The target is a bacterial DUF2185 domain-containing protein.

Target sequence: MKQPGPFEDPENVVVITIDRIMKRESPTLYVTHDEDDGTWQFLDGGEVKEEEARLLSLKEMVNIDPSLTQLSDLPLGWIAWRDNQYSEWIRAQR

Starting minibinder sequence: MRRQEYKLNPEAEEVLSNPAGIDEGIRRLEASGDPEDRRLGAELREMYRYYRREFRRHLREERRRRR

Predicted structure:
Amino acid sequence: MKQPGPFEDPENVVVITIDRIMKRESPTLYVTHDEDDGTWQFLDGGEVKEEEARLLSLKEMVNIDPSLTQLSDLPLGWIAWRDNQYSEWIRAQR
Amino acid sequence: MRRQEYKLNPEAEEVLSNPAGIDEGIRRLEASGDPEDRRLGAELREMYRYYRREFRRHLREERRRRR
């Protein structure tokens, strides 16, 4: 069994994603880890409207896309992006 | 700033994961006869308001980066 989420955050912490990612219609391609309050956002880098925002647990987000555990050590105030779900993450401080 | 920490029960997870009805689900909890549901609804309402503000800020940032 693969060790789930080495995230420091509790697995039931609330994170932000968007409708099309939650429905597994789009891959997670753009992730932010907010400097001020540690909020995670899991997005696809495309255009999105405010009403498309969704809240879910970190655990459920990882169930949708297990590759996100690769970003468990992304520091506060950093972002990560990739060209597609099979590409390596590129990280940068915001 | 305060790290956000919530422990979600199955009903709260259903509300949060239902894209068409998150606001409606919060209202249902706020109107429930069960005091635990009402407490959860109030927490989710504050959280939802907070995260909507953060998401709007993100959208503004992304629009500027794309230009």

All structures and binding effects described here are computational predictions, not measurements.

The first step combines Y6L, N18I, P19E and R56H, and predicted binding is much weaker. In the starting design, loop residues Y6 and P19 rest against target V14 and R54, respectively, R56 in helix 3 forms a salt bridge with target E50, and N18 has no stable partner. The variant cannot be placed reliably on the target, and no single substitution can be blamed. The starting design remains the baseline.

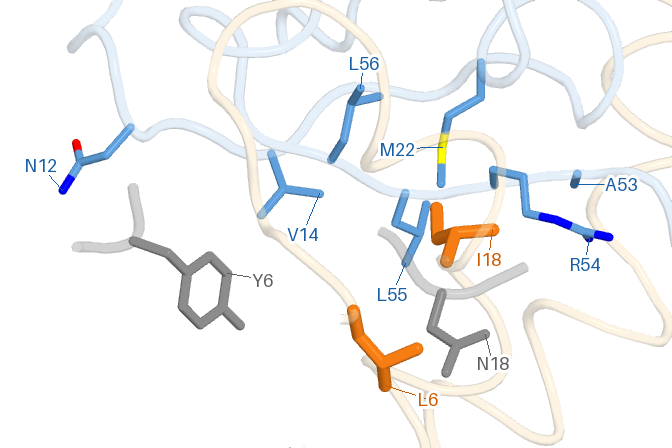
Y6L and N18I overlaid on the earlier pose near target V14, R54 and L55, with old side chains gray, new ones orange and target residues blue. Here and below, any dashes link polar atoms that lie close in one sampled model; a bond that most other predictions lack is treated as absent in the text.

Together, M47W, Y51W, F55L and E61Y in helix 3 leave predicted binding about the same. The binder shifts, with W47 hydrogen bonding to target D37 and T39, and W51 to target Q41. The smaller leucine at position 55 keeps only target V48 of the phenylalanine's partners, and Y61 makes no lasting contact. The new bonds may offset the lost packing. The baseline is unchanged.

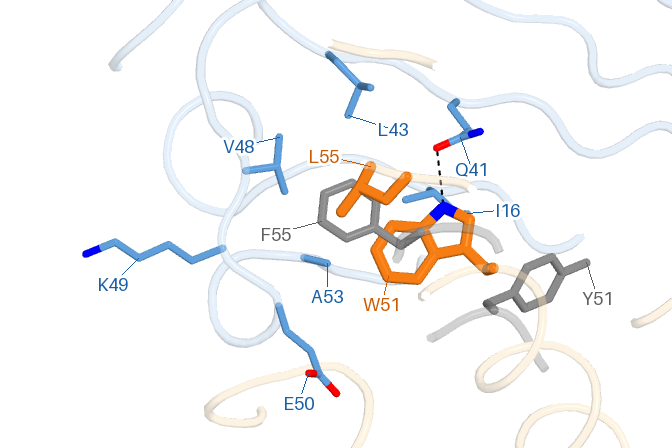
F55L and Y51W beside target I16, Q41, V48 and A53.

F55Y alone gives a poorer predicted binder. F55 lies against target I16, I18, V48, E50 and A53, a largely hydrophobic patch where an added hydroxyl may be costly to bury. The variant's pose is too uncertain to confirm this.

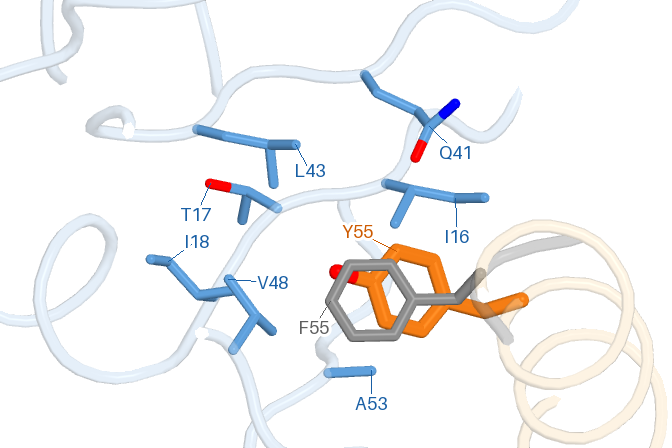
F55Y among target I16, I18, V48 and A53.

K7F, in the N-terminal loop, brings a large predicted gain. Whereas the lysine touches only target N12, the phenylalanine also reaches P10 and V13. Its ring probably covers these nonpolar side chains better than a flexible, charged lysine can. K7F enters the baseline.

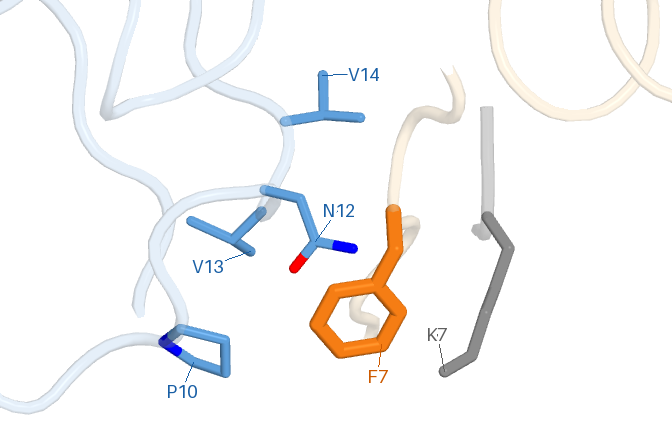
K7F near target P10, N12 and V13, with the old binder overlaid on the new pose.

With L8Q, I22L, H58K and E61W, the design is expected to be a much weaker binder. In the baseline, loop residue L8 contacts target V14 and L56, and I22 in helix 2 meets target R54 and L55. In helix 3, H58 lies against target Y30, Q41 and L43, while E61 pairs with target R94. No reliable pose emerges, leaving the cause unresolved.

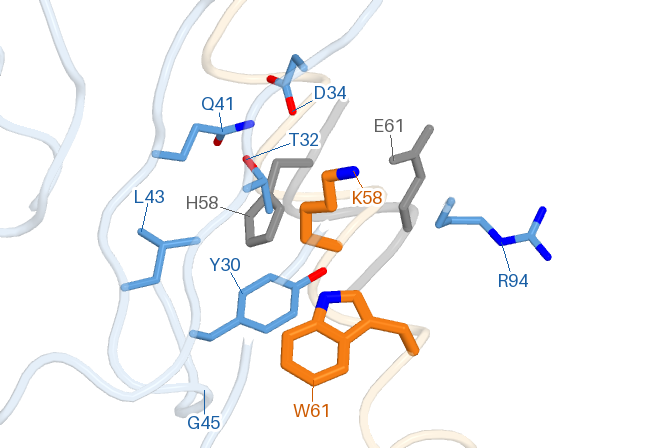
H58K and E61W near target Y30, Q41, L43 and R94.

Y6W, L8E, E54D and L59R also produce a large predicted loss. Baseline Y6 and L8 form main-chain hydrogen bonds with target V14 and N12, respectively, while E54 sits near target D34 and D37 and L59 touches target E50. Replacing leucines with charged residues may spoil their packing, although the variant has no dependable pose to inspect.

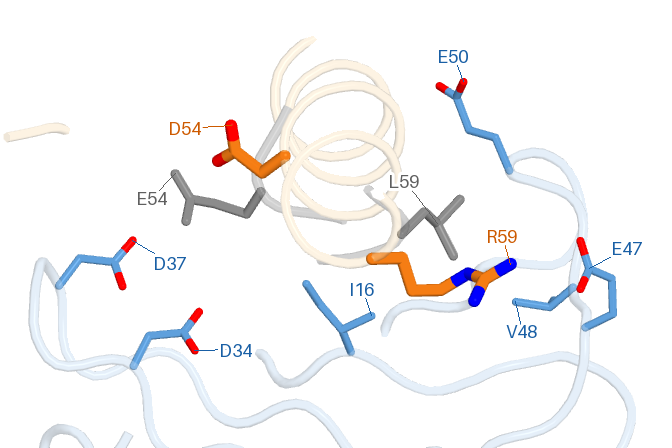
E54D and L59R overlaid on the earlier pose near target D34, D37 and E50.

On its own, R56H is expected to hurt greatly. The histidine still touches target E50 and hydrogen bonds to it, but the salt bridge is gone, and a new one between binder R57 and target D34 does not make up for it. Histidine is mostly neutral at physiological pH, so this position appears to need a positive charge.

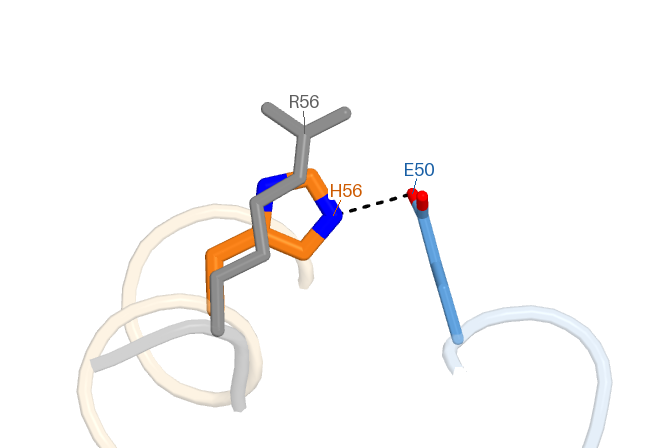
R56H beside target E50.

Predicted binding is much weaker with L8H, Y50I, E54R and F55L. These substitutions remove the Y50 hydroxyl, which can no longer bond to target D37, shrink the side chain facing target I16 and I18, and replace the leucine on target V14. Arginine at position 54 could suit the nearby target aspartates, but the pose is uncertain and any benefit is hidden.

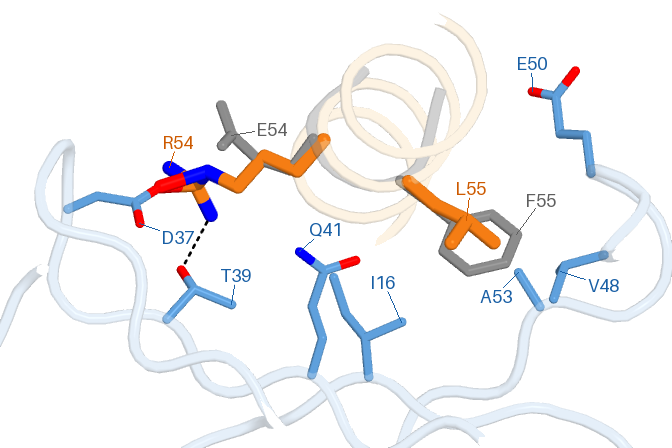
F55L and E54R near target I16, D37, V48 and A53.

F55N yields a far poorer predicted binder, with no well-defined placement on the target. A short, polar amide is unlikely to cover target I16, I18 and A53 as the ring does. Taken with F55Y, this suggests that the patch prefers a wholly nonpolar side chain.

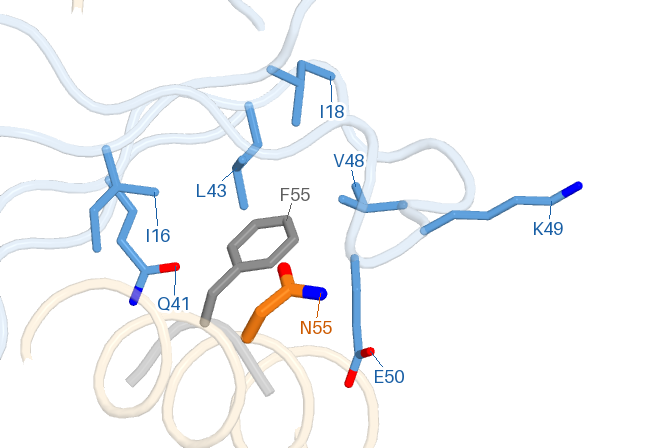
F55N among target I16, I18, V48 and E50.

The step combining R2Y, F7H, I22A and R52K is a large predicted loss. H7 keeps target P10 and N12 but loses V13, and A22 no longer reaches target R54 and L55. In helix 3, K52 retains the charge but not the salt bridge to target E50. Position 2 only grazes the target in either form. Any of the lost contacts could contribute.

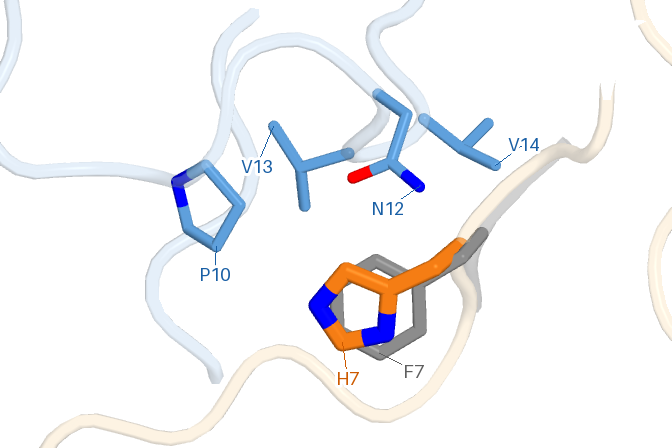
F7H near target P10, N12 and V13.

I22Q makes predicted binding stronger. The glutamine preserves packing against target R54 and L55 and adds a hydrogen bond to the L55 main chain. It seems long enough to fill the isoleucine's place while offering an amide to an accessible backbone group. I22Q joins K7F in the baseline.

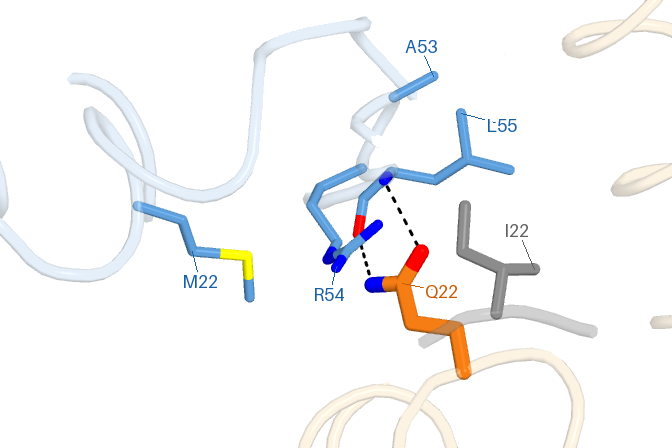
I22Q beside target R54 and L55.

G25A in helix 2 has no clear effect on predicted binding and is not kept. Neither glycine nor alanine engages the target consistently, and the small contact changes elsewhere appear to balance out.

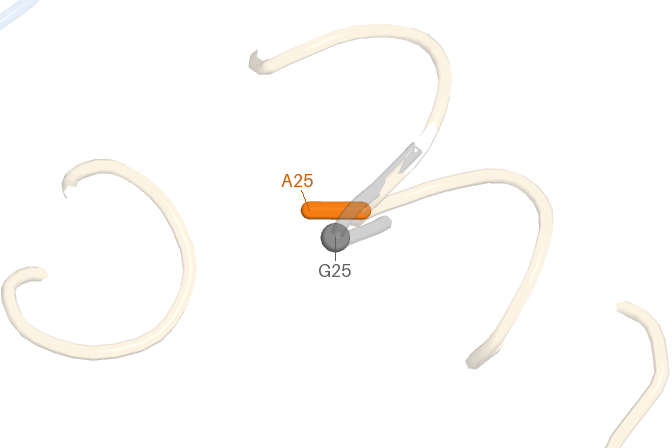
G25A, with no target residue close enough to be drawn.

L8H alone is expected to give a much weaker binder. L8 nestles against target V14, L56 and S57 and shares a main-chain hydrogen bond with target N12, whereas H8 holds none of these contacts. The binder shifts, Y6 loses its backbone bond to target V14, and F7 leaves target P10 and N12. The leucine thus appears to anchor the loop, which may partly explain the losses in earlier combinations that replace it.

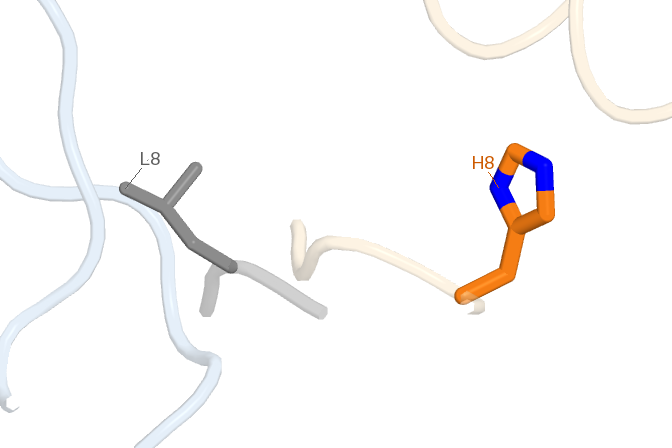
L8H with the old binder overlaid on the new pose and no target residue close enough to be drawn.

Combining F7V, R52L, F55Y and H58S is expected to hurt. V7 reaches only target N12, and L52 cannot form the salt bridge to target E50. S58 hydrogen bonds to target Q41 but gives up the histidine's packing on Q41 and L43. Here Y55 stays on the hydrophobic patch and bonds to the backbone of target K49, so tyrosine can fit, although its own contribution is unknown.

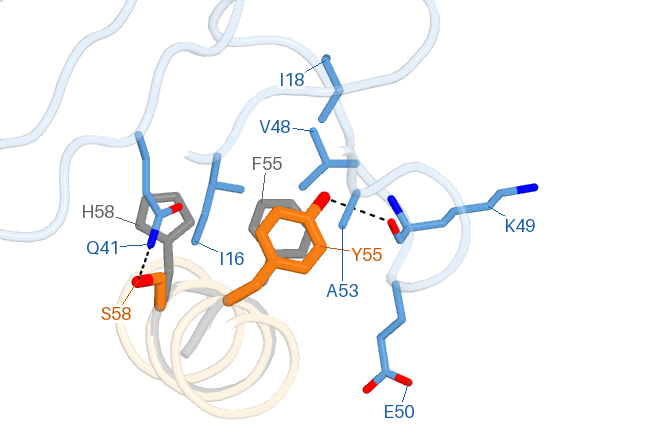
F55Y and H58S near target I16, I18, Q41 and K49.

A large predicted loss follows from L16M, M47E, Y50H and E62D. Baseline L16, in helix 1, and M47 only brush target L55 and nearby residues. Y50 hydrogen bonds to target D37, and E62 engages target Y30 and R94. Shorter side chains may miss these polar partners, and E47 adds charge near a nonpolar surface, but the variant's placement is too unreliable to test either idea.

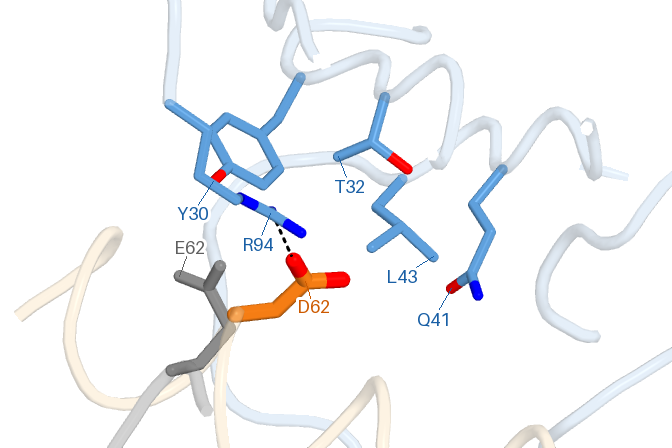
E62D near target Y30 and R94.

E5R, S17R, R27A and E54V together make a better predicted binder. R17 in helix 1 gains a salt bridge to target E60, where the serine had no regular partner. V54 removes a negative charge from beside target D34, D36 and D37 and packs against target I16. Positions 5 and 27 lack persistent contacts before and after, so S17R and E54V are the likelier contributors, though neither is isolated. All four are carried forward.

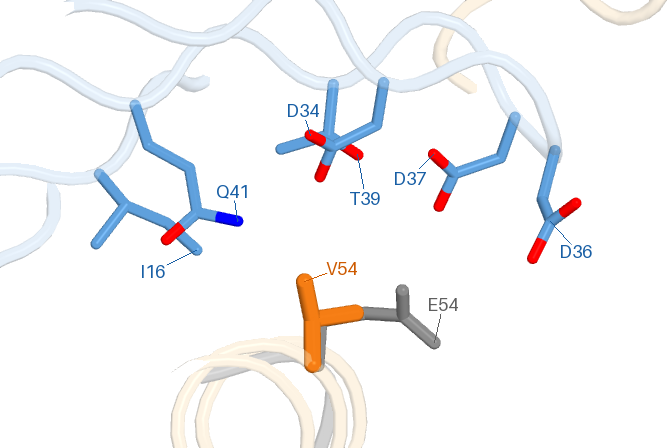
E54V near target I16, D34, D36 and D37.

Predicted binding is essentially unchanged by R66Q, at the end of helix 3. The arginine's hydrogen bond to the backbone of target G45 disappears without replacement, suggesting that it adds little. The baseline keeps R66.

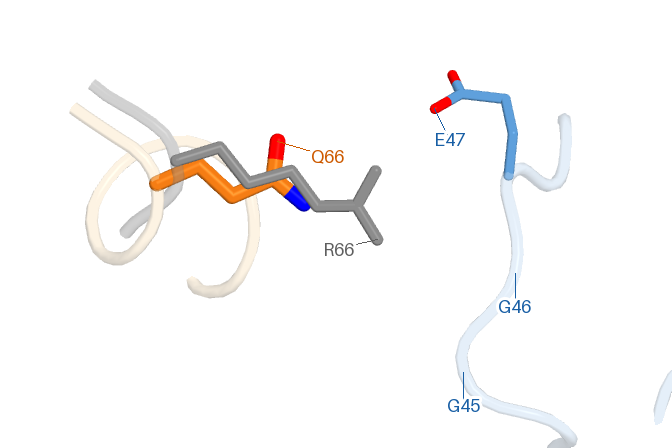
R66Q near target G45, G46 and E47.

The best design overall carries E5R, K7F, S17R, I22Q, R27A and E54V. It is expected to bind much more strongly than the starting design, and its interface is modelled with confidence.

Final sequence: MRRQRYFLNPEAEEVLRNPAGQDEGIARLEASGDPEDRRLGAELREMYRYYRRVFRRHLREERRRRR

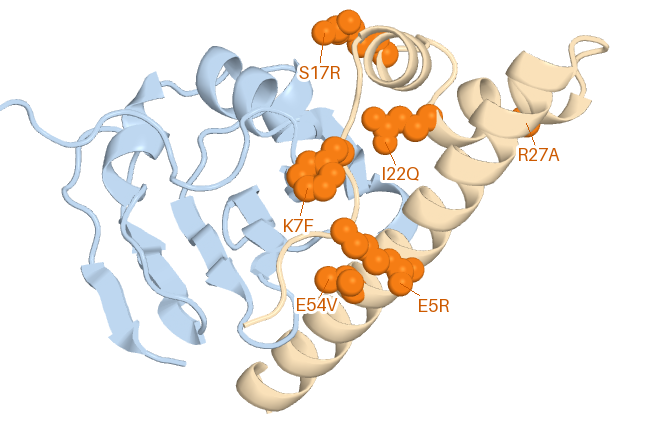
The final complex, with the target pale blue, the binder pale orange and side chains that differ from the start as orange spheres.

The predictions favor a binder with two hydrophobic anchors. In the N-terminal loop, a phenylalanine at position 7 covers target P10, N12 and V13, a leucine at position 8 sits on target V14 and L56, and the main chains of Y6 and L8 pair with the target backbone. In helix 3, F55 covers target I16, I18, V48 and A53, with Y51 packing alongside.

Around these anchors, the favored polar residues are an arginine at position 56 for target E50 and a glutamine at position 22 for the backbone of target L55. Combined substitutions give more tentative support to arginines at positions 52 and 17, facing target E50 and E60, and to a small nonpolar residue in place of an acid at position 54. The changes to avoid are polar or charged replacements for L8 or F55, loss of the positive charge at position 56 and, probably, smaller side chains at position 7.